Side-chain requirements of a nanobody designed against ClpS

The chosen site on ClpS, the ATP-dependent Clp protease adapter protein of Gammaproteobacteria, posed a mixed chemical problem. Its helices and loops placed acidic residues beside methionines, a proline and a phenylalanine, so a binder had to cover nonpolar surface while giving nearby carboxylates polar partners. All structures and binding effects described here were computed, and none was measured in a laboratory.

Target sequence: MSNLELFRLSLEKEGEEQEGDLDVAVVPEKTRLAPPPMYQVLLLNDDFTPMDFVVEVLGKFFSMPEEKATQIMLMVHTQGKAVCGVYSKDVAETKAQQVNEYSRENDHPLLCKTEKAN

Starting nanobody: QVQLVESGGGSVQAGGSLRLSCAASGSTSSIKILGWFRQAPGKEREGVAALITRYGVTYYANSVKGRFTVSLDNAKNTVYLQMNSLKPEDTALYYCAAALTDYWSALRPGVYDYWGQGTQVTVSA

Residues were numbered sequentially along each chain, without an antibody numbering scheme. Each design was made from, and compared with, the best design so far, called the parent. Edited residues always belonged to the binder.

(1) The first design had leucine in place of Ile52 in CDR2 and tyrosine in place of Ser105 in CDR3. The isoleucine had rested on target Met51, and the serine had hydrogen-bonded to target Asp47. The pair was predicted to diminish binding sharply. No reliable binding arrangement emerged, and neither edit could be blamed alone.

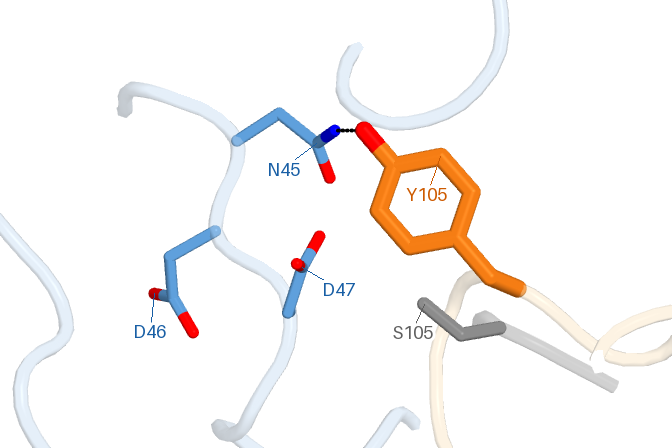
Tyrosine (orange) in place of Ser105 (gray), with target Asn45, Asp46 and Asp47 (blue). Throughout, dashed lines are the polar contacts of just the one model drawn; the text goes by what most predictions agree on, which may be fewer bonds.

(2) Phenylalanine was put in place of Asp102 in CDR3. The aspartate lay against target Met51 and Asp52 and hydrogen-bonded to the backbone of both, despite the nearby negative charge of target Asp52. Predicted binding fell steeply, and the binder's placement became uncertain. Losing the carboxylate's hydrogen bonds probably cost more than relieving the repulsion gained.

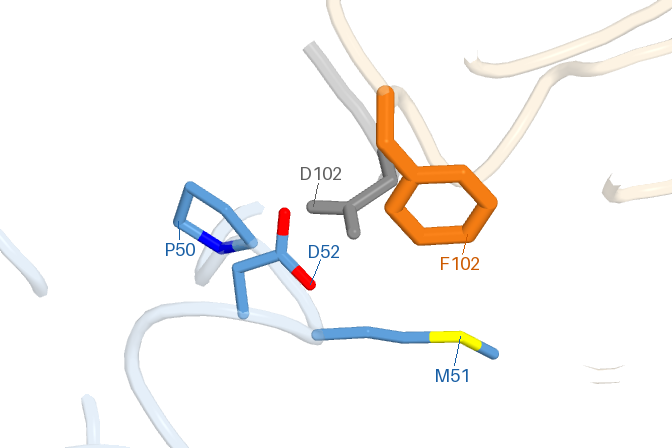
Phenylalanine in place of Asp102, with target Pro50, Met51 and Asp52.

(3) Valine in place of Asp102 put a small nonpolar group against the same stretch of target backbone. This too was predicted to diminish binding greatly, leaving no dependable complex. Bulk alone therefore seemed unlikely to explain the phenylalanine result.

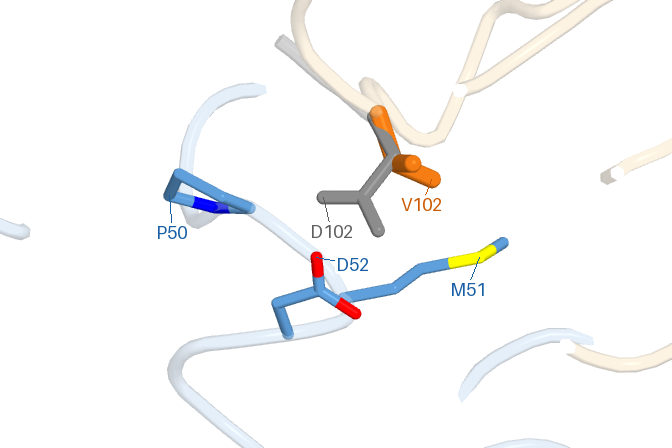
Valine in place of Asp102, with target Pro50, Met51 and Asp52.

(4) This design combined tyrosine in place of Thr101 with leucine in place of Tyr103. Both original CDR3 residues touched target Pro50, and Tyr103 also met target Phe48. A large loss of binding was predicted, with no well-defined interface. Crowding at 101 or reduced aromatic contact at 103 could have been responsible.

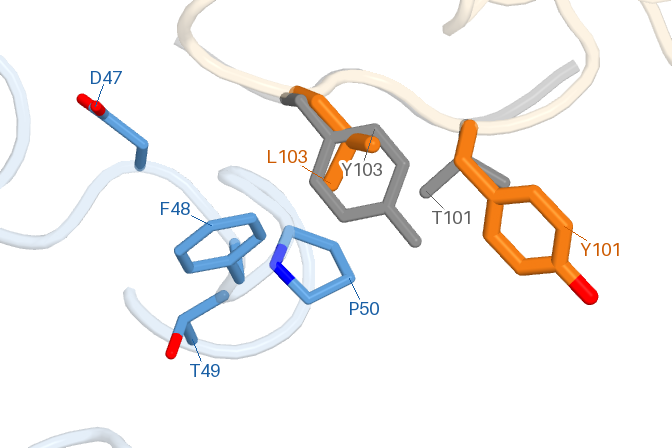
Leucine in place of Tyr103 and tyrosine in place of Thr101, with target Asp47, Phe48, Thr49 and Pro50.

(5) Leucine in place of Ile52, next to target Met51, was paired with tyrosine in place of Arg54, which formed salt bridges from CDR2 to target Asp52 and Glu66. The edits were predicted to diminish binding severely, and the complex could not be modelled reliably. Removing a cation from between two acids was a plausible cause, although the leucine may have contributed.

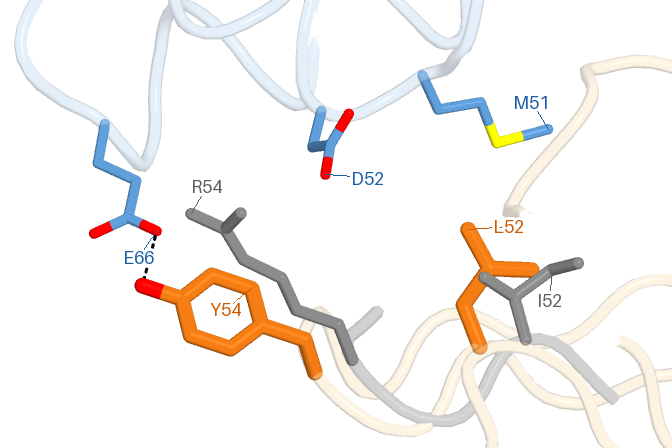
Tyrosine in place of Arg54 and leucine in place of Ile52, with target Met51, Asp52 and Glu66.

(6) Tryptophan in place of Asp102 brought the largest side chain to the backbone contact at target Met51 and Asp52. Predicted binding was far weaker, again without a trustworthy arrangement. An indole cannot accept hydrogen bonds as a carboxylate does, which probably mattered here.

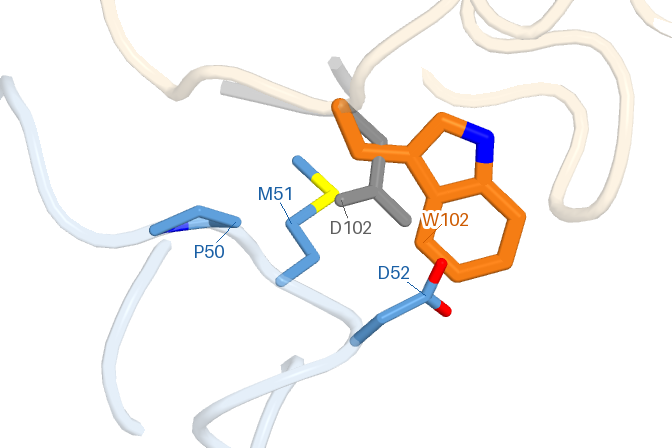
Tryptophan in place of Asp102, with target Pro50, Met51 and Asp52.

(7) Arginine was introduced in place of Ser105, the hydrogen-bond partner of target Asp47. The edit was predicted to boost binding, and this design became the parent. Arg105 lay along target Asp47 and formed a salt bridge with it, as binder Arg108 already did. Charge pairing and a broader contact likely explained the gain.

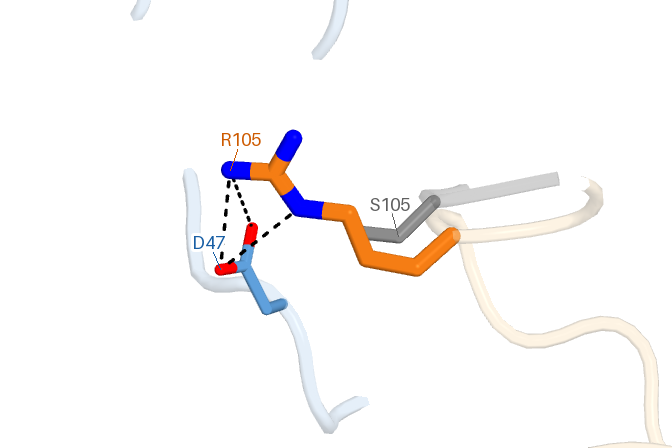
Arginine in place of Ser105, with target Asp47.

(8) Phenylalanine in place of Asp102 was tried on the new parent, where the aspartate still held the backbone of target Met51 and Asp52. Once more it was predicted to diminish binding greatly. The interface was unresolved, suggesting that the added salt bridge could not compensate.

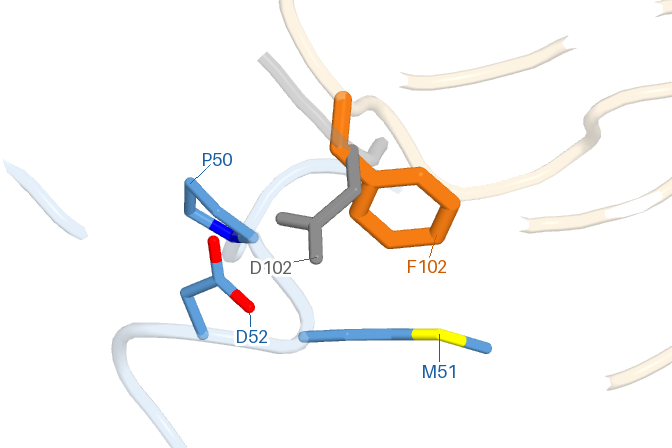
Phenylalanine in place of Asp102, with target Pro50, Met51 and Asp52.

(9) Methionine was placed at the position of Tyr55 in CDR2. The tyrosine contacted target Met51, Val55, Thr70 and Met73 and hydrogen-bonded to target Asp52. Computed binding dropped sharply, and no credible binding mode was found. A flexible chain probably could not replace both the broad ring and its hydroxyl.

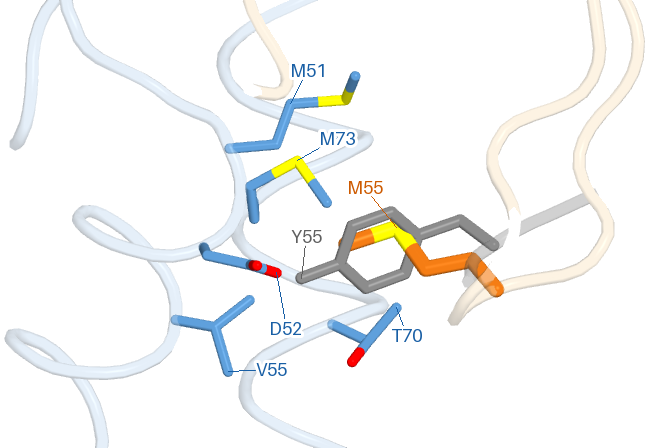
Methionine in place of Tyr55, with target Met51, Asp52, Val55, Thr70 and Met73.

(10) Methionine in place of Ile52, which touched target Met51, accompanied phenylalanine in place of Arg105, which paired with target Asp47. Together they were predicted to diminish binding heavily. The binder had no dependable position; the forfeited salt bridge offered one explanation, but neither edit was tested alone.

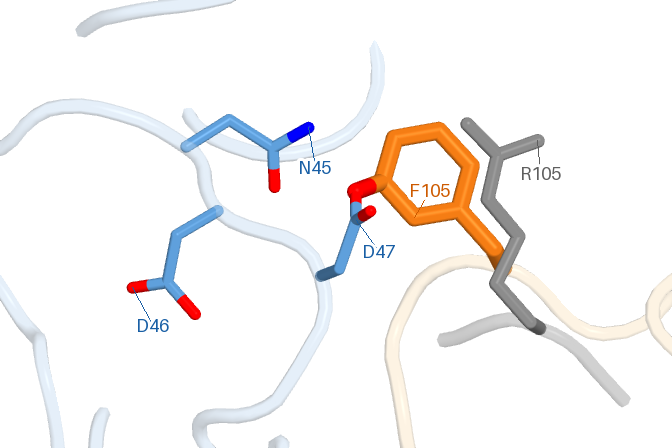
Phenylalanine in place of Arg105, with target Asn45, Asp46 and Asp47.

(11) Leucine in place of Tyr55 and glutamate in place of Asp102 altered two residues that both contacted target Met51 and Asp52. The prediction was a severe loss of binding, with an ill-defined complex. Leucine lacked the ring and hydroxyl, and the longer acid may have been misplaced, but these effects could not be separated.

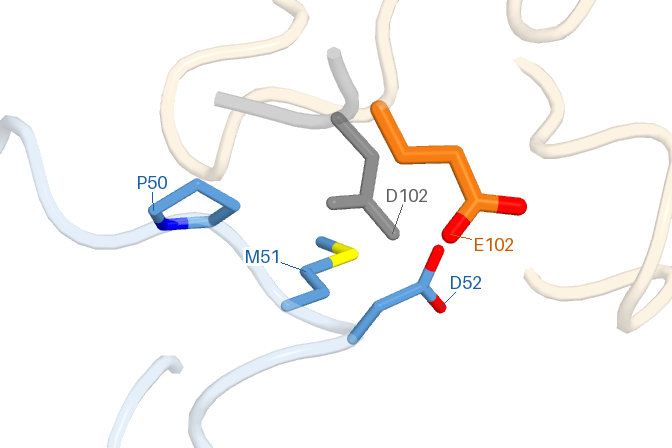
Glutamate in place of Asp102, with target Pro50, Met51 and Asp52.

(12) Valine in place of Tyr55 shortened the side chain that spanned target Met51, Val55, Thr70 and Met73. It was predicted to diminish binding greatly, and no reliable arrangement remained. Valine presumably covered too little of this patch and offered target Asp52 no hydrogen bond.

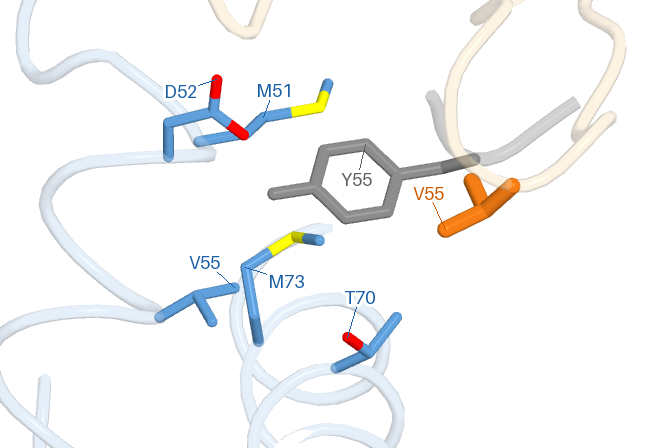
Valine in place of Tyr55, with target Met51, Asp52, Val55, Thr70 and Met73.

(13) Tryptophan in place of Tyr103 enlarged the ring lying on target Phe48 and Pro50. Predicted binding was much weaker. The tryptophan still touched both residues, so the contacts did not explain the loss.

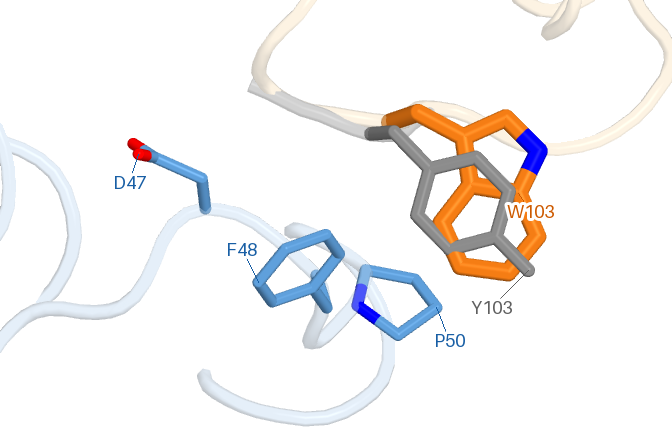
Tryptophan in place of Tyr103, with target Asp47, Phe48 and Pro50.

(14) Valine in place of Thr101 exchanged a hydroxyl for a methyl group beside target Pro50. This was predicted to boost binding, and the edit was carried forward with Arg105. Val101 kept the same contact, so the gain probably reflected a better nonpolar match to the proline ring at nearly unchanged size.

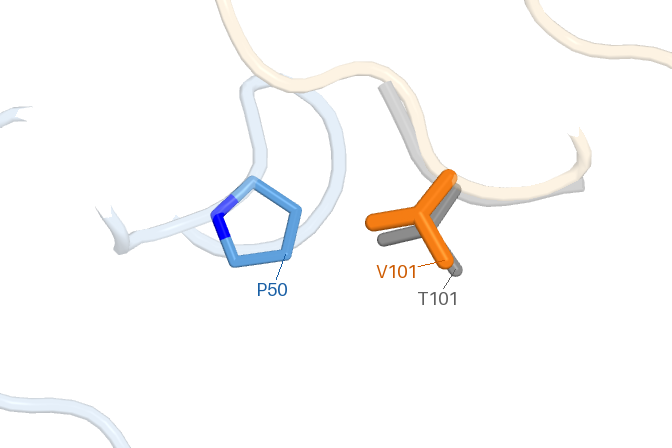
Valine in place of Thr101, with target Pro50.

(15) Phenylalanine in place of Ile52 was combined with lysine in place of Tyr59, both in CDR2. The isoleucine rested on target Met51. The tyrosine had initially contacted target Met51 and His77, but in this parent only grazed the methionine. The pair was predicted to boost binding, and both edits entered the parent. Phe52 lay on target Met51, Lys59 had no persistent target partner, and binder Trp104 gained contact with target Thr78. Aromatic rings often suit methionine, and lysine may have complemented the acidic site from a distance, but neither edit could be credited alone.

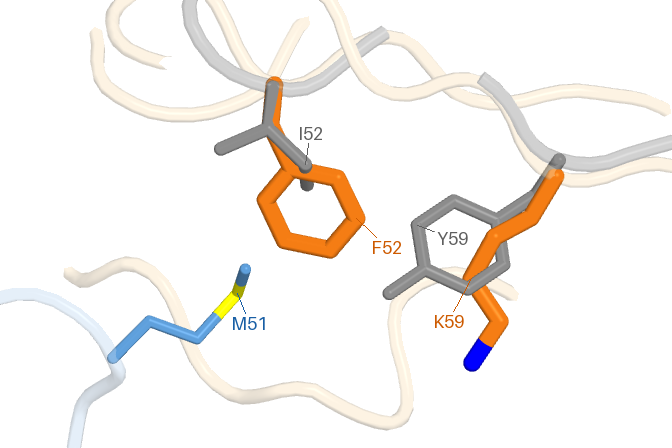
Phenylalanine in place of Ile52 and lysine in place of Tyr59, with target Met51.

(16) Isoleucine was tried in place of Asp102, still hydrogen-bonded to the backbone of target Met51 and Asp52. It was predicted to diminish binding, though less drastically than earlier replacements had in their parents. Ile102 touched both residues and kept the main-chain hydrogen bond to target Met51, but lost the side-chain bonds. Binder Tyr55 and Tyr103 gained contacts with target Asp52 and Thr49, respectively. However, binder Lys32 lost its salt bridge to target Asp52, and binder Val57 left target Leu74. Packing apparently could not replace the polar interactions.

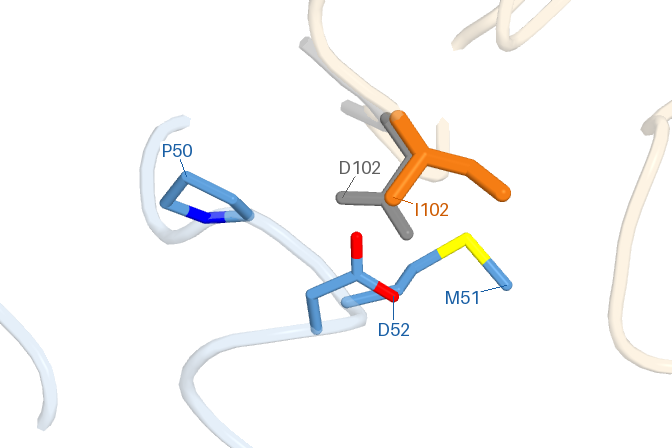
Isoleucine in place of Asp102, with target Pro50, Met51 and Asp52.

(17) Isoleucine in place of Tyr55 and lysine in place of Tyr103 removed the rings covering the target's patches around Met73 and Phe48, respectively. The design was predicted to diminish binding sharply. Ile55 only brushed target Met51, Thr70, Met73 and Leu74, Lys103 scarcely reached target Asp47 and Phe48, and binder Val57 lost target Leu74. Thinner packing on both patches was the likely cause.

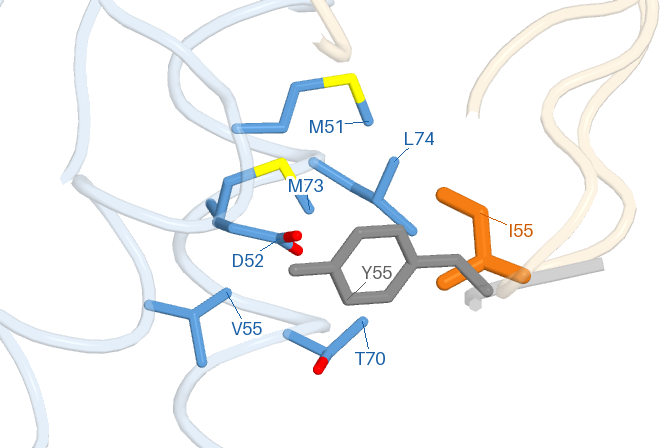
Isoleucine in place of Tyr55, with target Met51, Asp52, Val55, Thr70, Met73 and Leu74.

Design 15 was the best overall, carrying Phe52, Lys59, Val101 and Arg105. It was predicted to bind far better than the starting nanobody, and its interface was modelled with confidence.

Final nanobody: QVQLVESGGGSVQAGGSLRLSCAASGSTSSIKILGWFRQAPGKEREGVAALFTRYGVTKYANSVKGRFTVSLDNAKNTVYLQMNSLKPEDTALYYCAAALVDYWRALRPGVYDYWGQGTQVTVSA

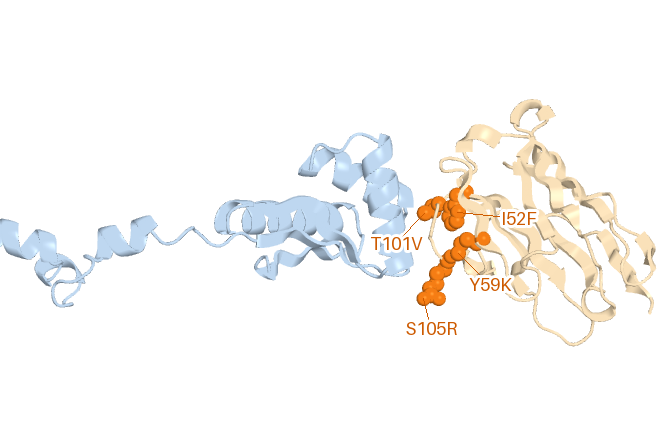
The final complex, with the target pale blue, the binder pale orange and side chains that differ from the start as orange spheres.

For the target's acids, the predictions favored cationic partners: binder Arg105 and Arg108 at target Asp47, binder Lys32 and Arg54 at target Asp52, and the same Arg54 at target Glu66. The exception was binder Asp102, whose hydrogen bonds to the target backbone appeared to outweigh the neighboring like charge.

For the nonpolar surface, they favored binder Tyr55 across the helical patch, Tyr103 on target Phe48 and Pro50, and a compact valine at binder position 101. Binder Phe52 and Trp104 on target Met51, and Val57 on target Leu74, completed the packing, although their individual contributions were not isolated. The predictions argued against nonpolar replacements for binder Asp102, aliphatic replacements for Tyr55, and enlarging Tyr103 to tryptophan.